# Mutating a minibinder against an ADP-ribosyltransferase

Target ADP-ribosyltransferase: MAPRLFHGGVSGLRPGDLISPGHERSHHDGCPWCEARARGEAHQGVDGPSQRPERVYATPNRLYAKHYASLYGRGDLYRVEPVGDLERSTEDTIETWCAPALRVIAAVDRAVLLTPSERRRLLREWGDADRAAGVTAHG

Starting binder: MSRREQRRMARRMARFVKRYGHKMSLEQLYRLRAEVERMLAEADAEGDPRLAEALEELLYAVFFASRAQRRREAR

A model of the two together, with the target as the first chain:
Amino acid sequence: MAPRLFHGGVSGLRPGDLISPGHERSHHDGCPWCEARARGEAHQGVDGPSQRPERVYATPNRLYAKHYASLYGRGDLYRVEPVGDLERSTEDTIETWCAPALRVIAAVDRAVLLTPSERRRLLREWGDADRAAGVTAHG
Amino acid sequence: MSRREQRRMARRMARFVKRYGHKMSLEQLYRLRAEVERMLAEADAEGDPRLAEALEELLYAVFFASRAQRRREAR
């Protein structure tokens, strides 16, 4: 049985919809990363759209996907299936996969933001993943 | 430094990292991460939820910026 994958992103998608690279739903207007970049700034420490704009990302870690949905300012969390070949993300220490596209199976939460307790849990999980991957020699 | 001053500094630093973290070195980000983690543990132990929230915001920004910077510095 294939693992369950989640994607956090733009609000308003329905079952059957296709998630494709290139910000097809956002069109860069209203994208917080694109707006920050126009000001010579970053958004959440990143200075532009996805670092691999030809790919879309999904993760079995529901909290990590919810984090990405929240960056849209109340984006949606979807359960998805890949369309095309899956490839393991090398950018993420938390288990994450890339594909040419994703198909929405269901919206599992809409208009999400992380609560303080969810943010604390995410930071703990992310720190553990970094240590397991040997990214830094911090204690 | 007062607790109020610490909260203000943490929020100001979080805004800085969110806007300019892509210009910080990975070493700077990791040092900041370690210091903020220590401060957060102390705020939790002392039961200061407002300071803890400000430090969490800063830590979150640092984690995200360091992910982005790892890619750049690994060439």

All structures and binding effects here are computed rather than measured, so they may be mistaken.

## 1. Arg33 to Asp

What happens when Arg33, in the binder's second helix, becomes Asp?

Prediction: Affinity is predicted to be lower. Arg33 forms a salt bridge with target Asp130, whereas Asp33 finds no lasting partner and probably faces repulsion from the like charge. The starting binder remains the parent sequence.

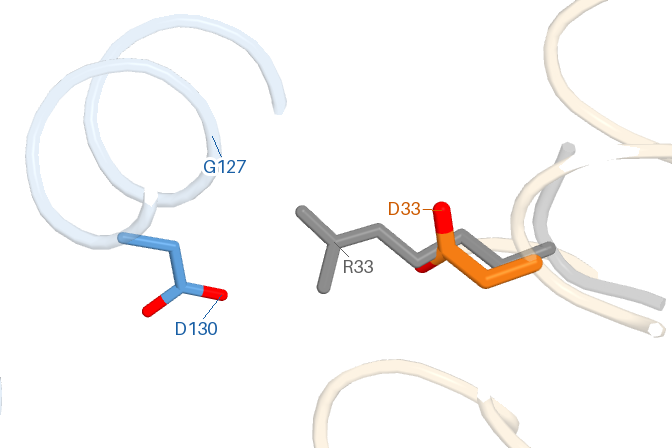
Arg33 to Asp, with the old side chain gray, the new one orange, and target Gly127 and Asp130 blue. Only one of the repeated predictions is pictured each time, with dashes for its possible hydrogen bonds; the text counts only contacts that most of the models share.

## 2. Arg33 to Lys and Phe63 to Ala

How does the binder fare with Arg33 to Lys plus Phe63 to Ala in helix 3?

Prediction: This mutant has lower predicted affinity and is dropped. In the parent sequence, Arg33 pairs with target Asp130 and Phe63 rests against target Leu123, Trp126 and Gly127. The mutant cannot be placed reliably, and neither mutation can be blamed alone.

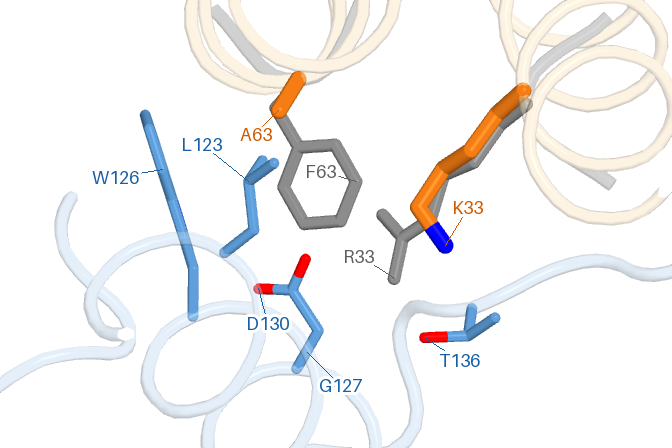
Arg33 to Lys and Phe63 to Ala, with target Leu123, Trp126 and Asp130.

## 3. Leu40 to Phe and Leu59 to Glu

What follows from Leu40 to Phe in binder helix 2 and Leu59 to Glu in helix 3?

Prediction: Predicted affinity is lower, so both leucines stay. Position 40 still touches target Arg120, while Glu59 keeps the contact with target Leu123 and adds a salt bridge to Arg120. Placing a charge against a hydrophobic side chain may cost more than the bridge returns, though Phe40 could also contribute.

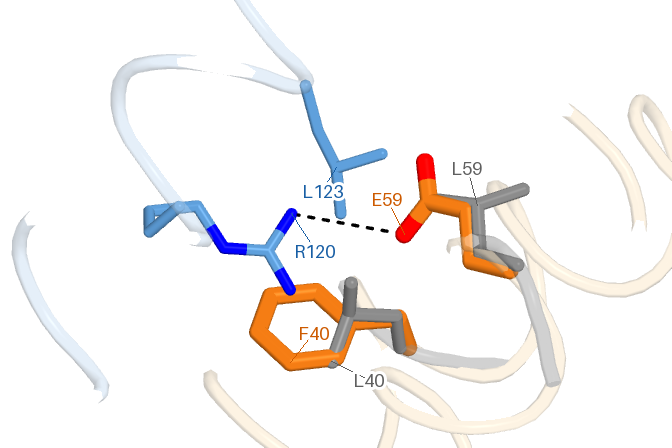
Leu40 to Phe and Leu59 to Glu, with target Arg120 and Leu123.

## 4. Arg31 to Ile and Ala65 to Gly

What do Arg31 to Ile in helix 2 and Ala65 to Gly in helix 3 do to the binder?

Prediction: They lower predicted affinity and are discarded. Unlike Arg31, Ile31 grazes target Ala137, and position 65 only brushes target Gly45 before and after. The binder shifts on the target, perhaps because glycine loosens the helix, but the mutations are not separated.

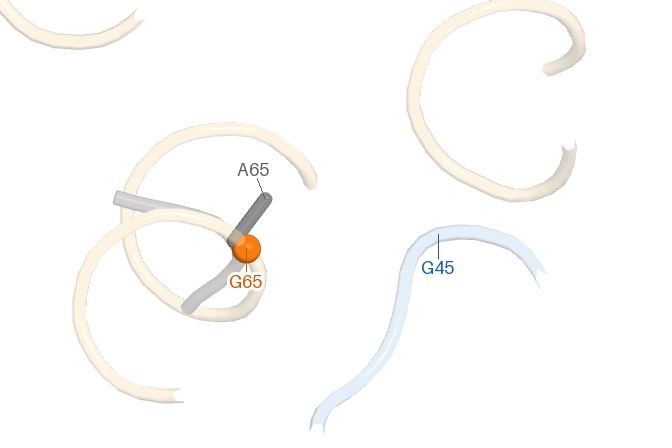
Ala65 to Gly, with target Gly45.

## 5. Tyr30 to Ser and Phe63 to Lys

What if the binder carries Tyr30 to Ser and Phe63 to Lys?

Prediction: Predicted affinity falls, and the parent sequence stands. Tyr30 in helix 2 lies against target Val135, Thr136 and His138, and Phe63 covers target Leu123 and Trp126. Polar replacements plausibly suit these surfaces less well, although the mutant's binding geometry is uncertain.

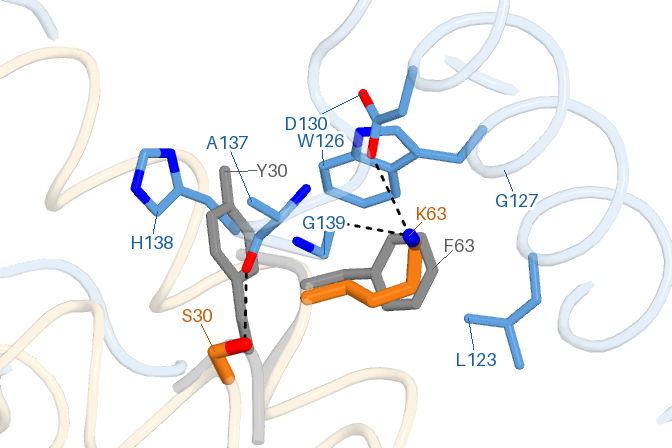
Tyr30 to Ser and Phe63 to Lys, with target Leu123, Trp126 and His138.

## 6. Arg19 to Tyr

Does Arg19 to Tyr, in binder helix 1, make a difference?

Prediction: Predicted affinity is about the same, and Arg19 stays. The arginine touches target Glu41 and shares a backbone hydrogen bond with target Ala42, while tyrosine merely skims target His43 and Gln44. Those original contacts appear dispensable.

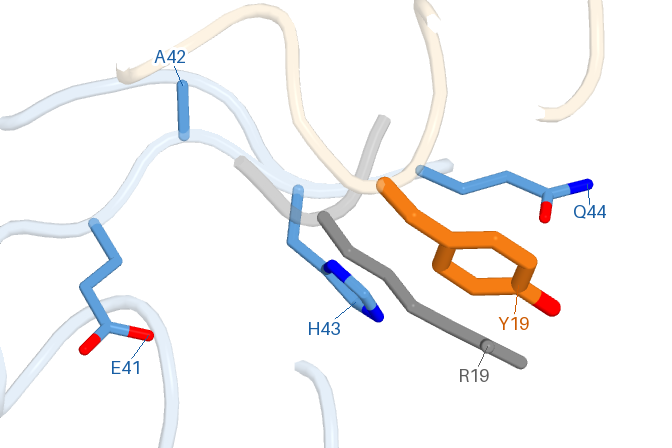
Arg19 to Tyr, with target Glu41, Ala42, His43 and Gln44.

## 7. Tyr20 to Arg and Ala68 to Ile

How does the binder respond to Tyr20 to Arg in helix 1 and Ala68 to Ile in helix 3?

Prediction: There is little change in predicted affinity, so neither is kept. Position 20 trades a glancing contact with target Glu41 for one with Gly40. Ile68 retains alanine's contact with target Val46 and also reaches Gln51, with no evident net benefit.

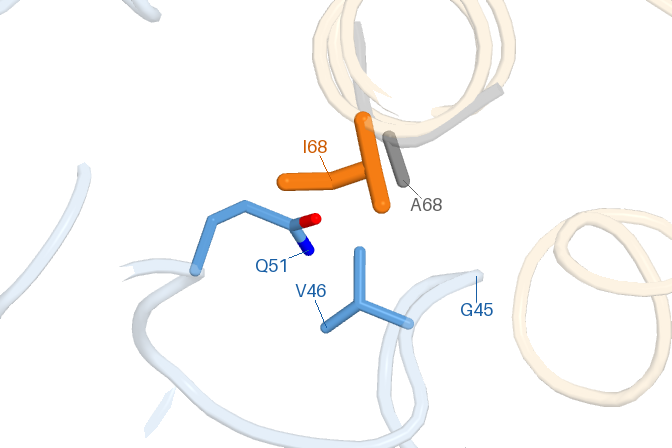
Ala68 to Ile, with target Gly45, Val46 and Gln51.

## 8. Phe63 to Leu

What is the effect of changing binder Phe63 to Leu?

Prediction: Predicted affinity holds roughly level, and the parent sequence keeps Phe63. Leucine still meets target Trp126 but gives up Leu123 and Gly127. A medium-sized hydrophobic side chain apparently substitutes for the ring.

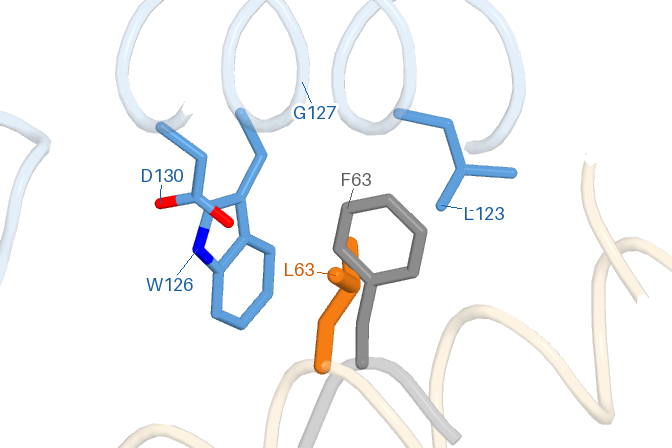
Phe63 to Leu, with target Leu123, Trp126 and Gly127.

## 9. Leu59 to Tyr

What comes of changing binder Leu59 to Tyr?

Prediction: The result is lower predicted affinity, so Leu59 remains. Either residue contacts target Leu123, but binder Lys18 loses its backbone hydrogen bond to target Gly45, and binder His22 leaves target Ala42. The larger ring may disturb how the binder sits.

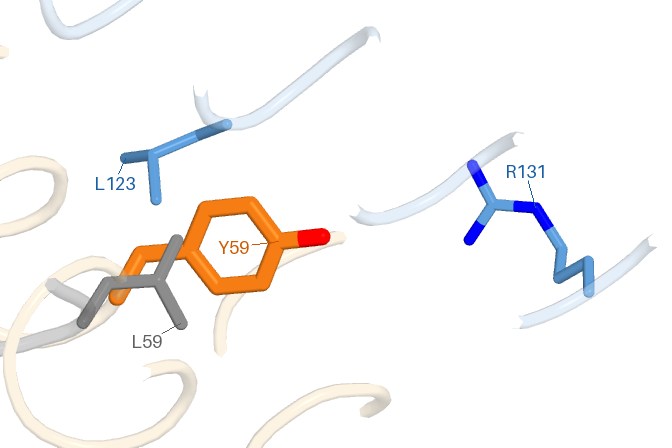
Leu59 to Tyr, with target Leu123 and Arg131.

## 10. Glu56 to Pro and Leu59 to Val

What happens with Glu56 to Pro and Leu59 to Val, both in binder helix 3?

Prediction: Predicted affinity is much lower, and the pair is dropped. Glu56 normally forms a salt bridge with target Arg120, and Leu59 touches target Leu123. No dependable arrangement emerges for the mutant. Proline removes the charge, and both replacements are poorer helix formers, so either could contribute.

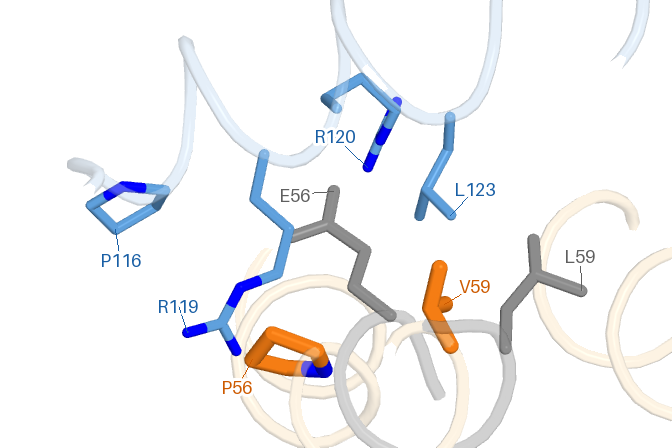
Glu56 to Pro and Leu59 to Val, overlaid on the parent's pose, with target Arg120 and Leu123.

## 11. Glu57 to Lys and Arg70 to Tyr

How do Glu57 to Lys and Arg70 to Tyr in binder helix 3 affect binding?

Prediction: They leave predicted affinity essentially unchanged and are not retained. Neither residue at 57 steadily contacts the target. Tyr70 loses arginine's salt bridge to target Asp130, but keeps its contact with target Val135 and adds Glu91, possibly in compensation.

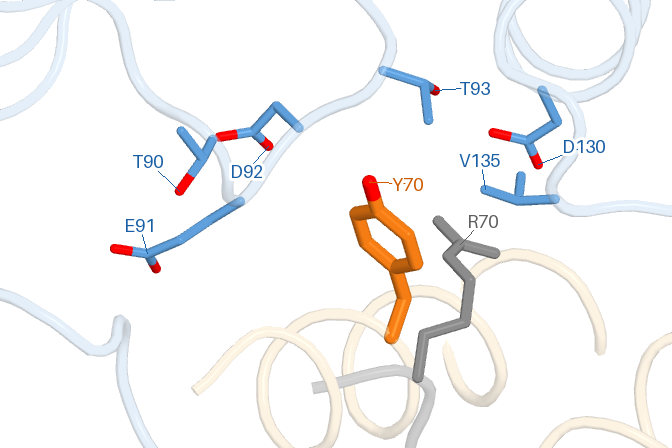
Arg70 to Tyr, with target Glu91, Asp130 and Val135.

## 12. Phe64 to Ser

What does Phe64 to Ser do in binder helix 3?

Prediction: Predicted affinity is much higher, and this mutant becomes the parent sequence. Phe64 presses against target Gln44, Val46, Tyr68 and Leu71, whereas serine makes only light contacts. Binder Tyr60 gains a hydrogen bond to target Ser70, and binder Lys18 settles against target Gln44. The ring may have crowded this site, so that a small polar residue lets other residues fit better.

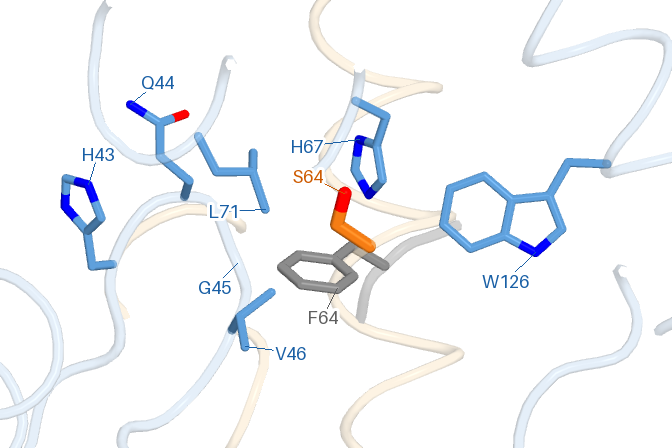
Phe64 to Ser, with target Gln44, Val46, His67 and Leu71.

## 13. Phe63 to Ala

With Ser64 in place, how does the binder take Phe63 to Ala?

Prediction: Far lower predicted affinity results, and the parent sequence is unchanged. Alanine touches target Trp126 but no longer Leu123 or Gly127. Leucine loses the same contacts harmlessly in mutant 8, so the cost may reflect alanine's smaller hydrophobic bulk or the different neighbor at 64.

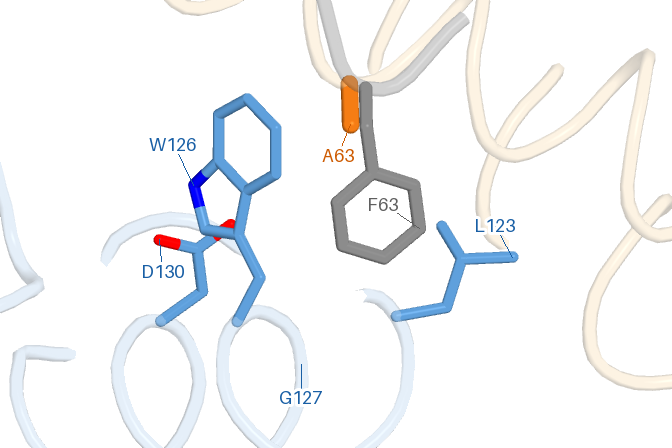
Phe63 to Ala, with target Leu123, Trp126 and Gly127.

## 14. Val17 to Leu and Ala68 to Trp

What if Val17 to Leu in binder helix 1 accompanies Ala68 to Trp?

Prediction: The pair sharply lowers predicted affinity and is set aside. Position 17 loses a faint contact with target Gly45, and position 68 moves from target Val46 to Pro49 and Ser50. Tryptophan may be too large where alanine and isoleucine fit, though Leu17 could share responsibility.

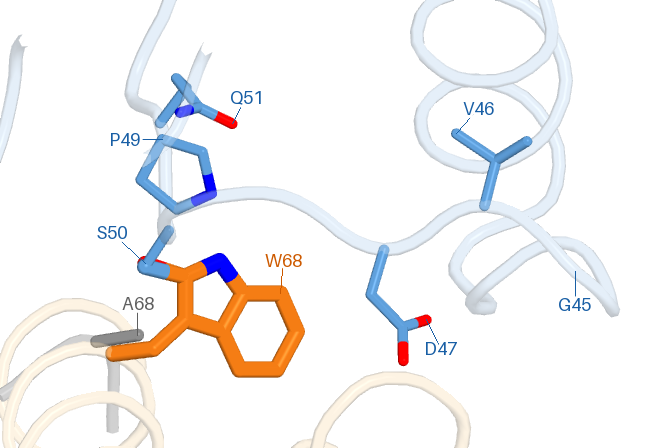
Ala68 to Trp, with target Val46, Pro49 and Ser50.

## 15. Lys18 to Ser and His22 to Lys

What results from Lys18 to Ser and His22 to Lys in binder helix 1?

Prediction: Affinity is predicted to be much lower, so neither is adopted. Lys18 lies along target Gln44 and makes a backbone hydrogen bond with Gly45, while His22 nestles against target Glu41, Ala42 and Asp47. Ser18 hardly reaches Gln44 and Lys22 has no stable partner, suggesting a weakened hold on this target loop.

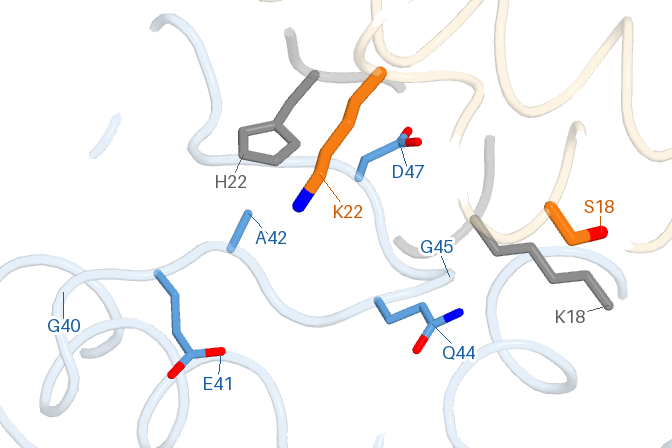
Lys18 to Ser and His22 to Lys, with target Glu41, Ala42, Gln44 and Asp47.

## 16. Phe63 to Ala and Ser66 to Ile

How does Phe63 to Ala fare alongside Ser66 to Ile in binder helix 3?

Prediction: Predicted affinity is higher, making this the new parent sequence. Ala63 again keeps only target Trp126, which binder Tyr60 now also touches, and binder Arg67 gains a salt bridge to target Asp130. Other contacts disappear, including Tyr60's hydrogen bond to target Ser70.

Comparison with mutant 13 credits the recovery to Ile66, yet neither serine nor isoleucine there steadily touches the target. The effect is presumably indirect, perhaps through packing within the binder.

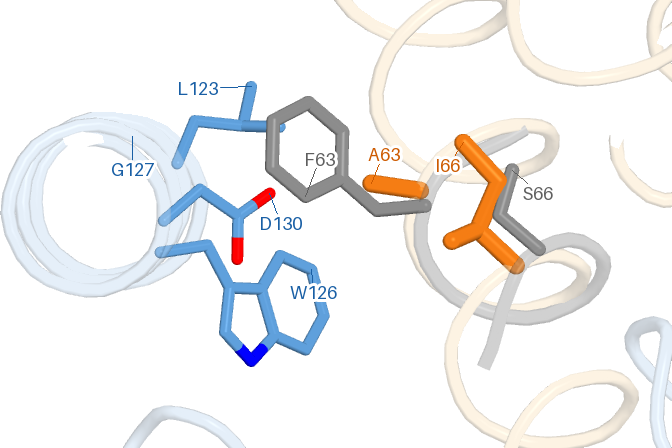
Phe63 to Ala and Ser66 to Ile, with target Leu123, Trp126 and Asp130.

## 17. Arg71 to Asn and Arg72 to Lys

What do Arg71 to Asn and Arg72 to Lys do in binder helix 3?

Prediction: Predicted affinity is far lower, and both arginines stay. Arg71 forms a salt bridge with target Asp92 and lies against target Gln51, Tyr57, Tyr68 and Glu91, while Arg72 pairs with target Asp47. The mutant has no trustworthy placement, but shorter side chains may fail to reproduce this network.

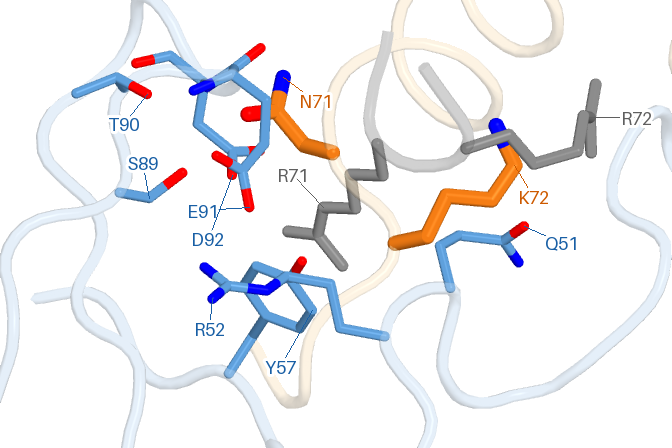
Arg71 to Asn and Arg72 to Lys, overlaid on the parent's pose, with target Gln51, Tyr57 and Asp92.

## What the predictions favor

The best design is mutant 16, carrying Phe63 to Ala, Phe64 to Ser and Ser66 to Ile, with much higher predicted affinity than the start.

Final binder: MSRREQRRMARRMARFVKRYGHKMSLEQLYRLRAEVERMLAEADAEGDPRLAEALEELLYAVASAIRAQRRREAR

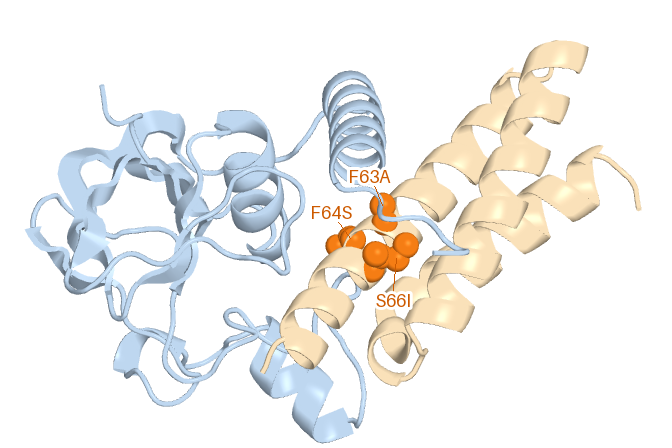
The final complex, with the target pale blue, the binder pale orange and side chains that differ from the start as orange spheres.

The predictions favor a binder with arginines at 33, 67, 71 and 72 facing target aspartates, and Glu56 opposite target Arg120. Binder Leu59 suits target Leu123, binder Tyr30 and Tyr60 supply aromatic packing, and binder Lys18 and His22 hold the target loop from Glu41 to Asp47. Several of these preferences rest only on paired mutations or modelled contacts.

At binder position 64, small polar serine is strongly preferred to phenylalanine. Position 63 favors a sizable hydrophobic residue, with alanine doing well only alongside Ile66. The predictions discourage aspartate at 33 and tyrosine at 59 and, less certainly, a charge at 59 or 63, tryptophan at 68, and proline or glycine within helix 3.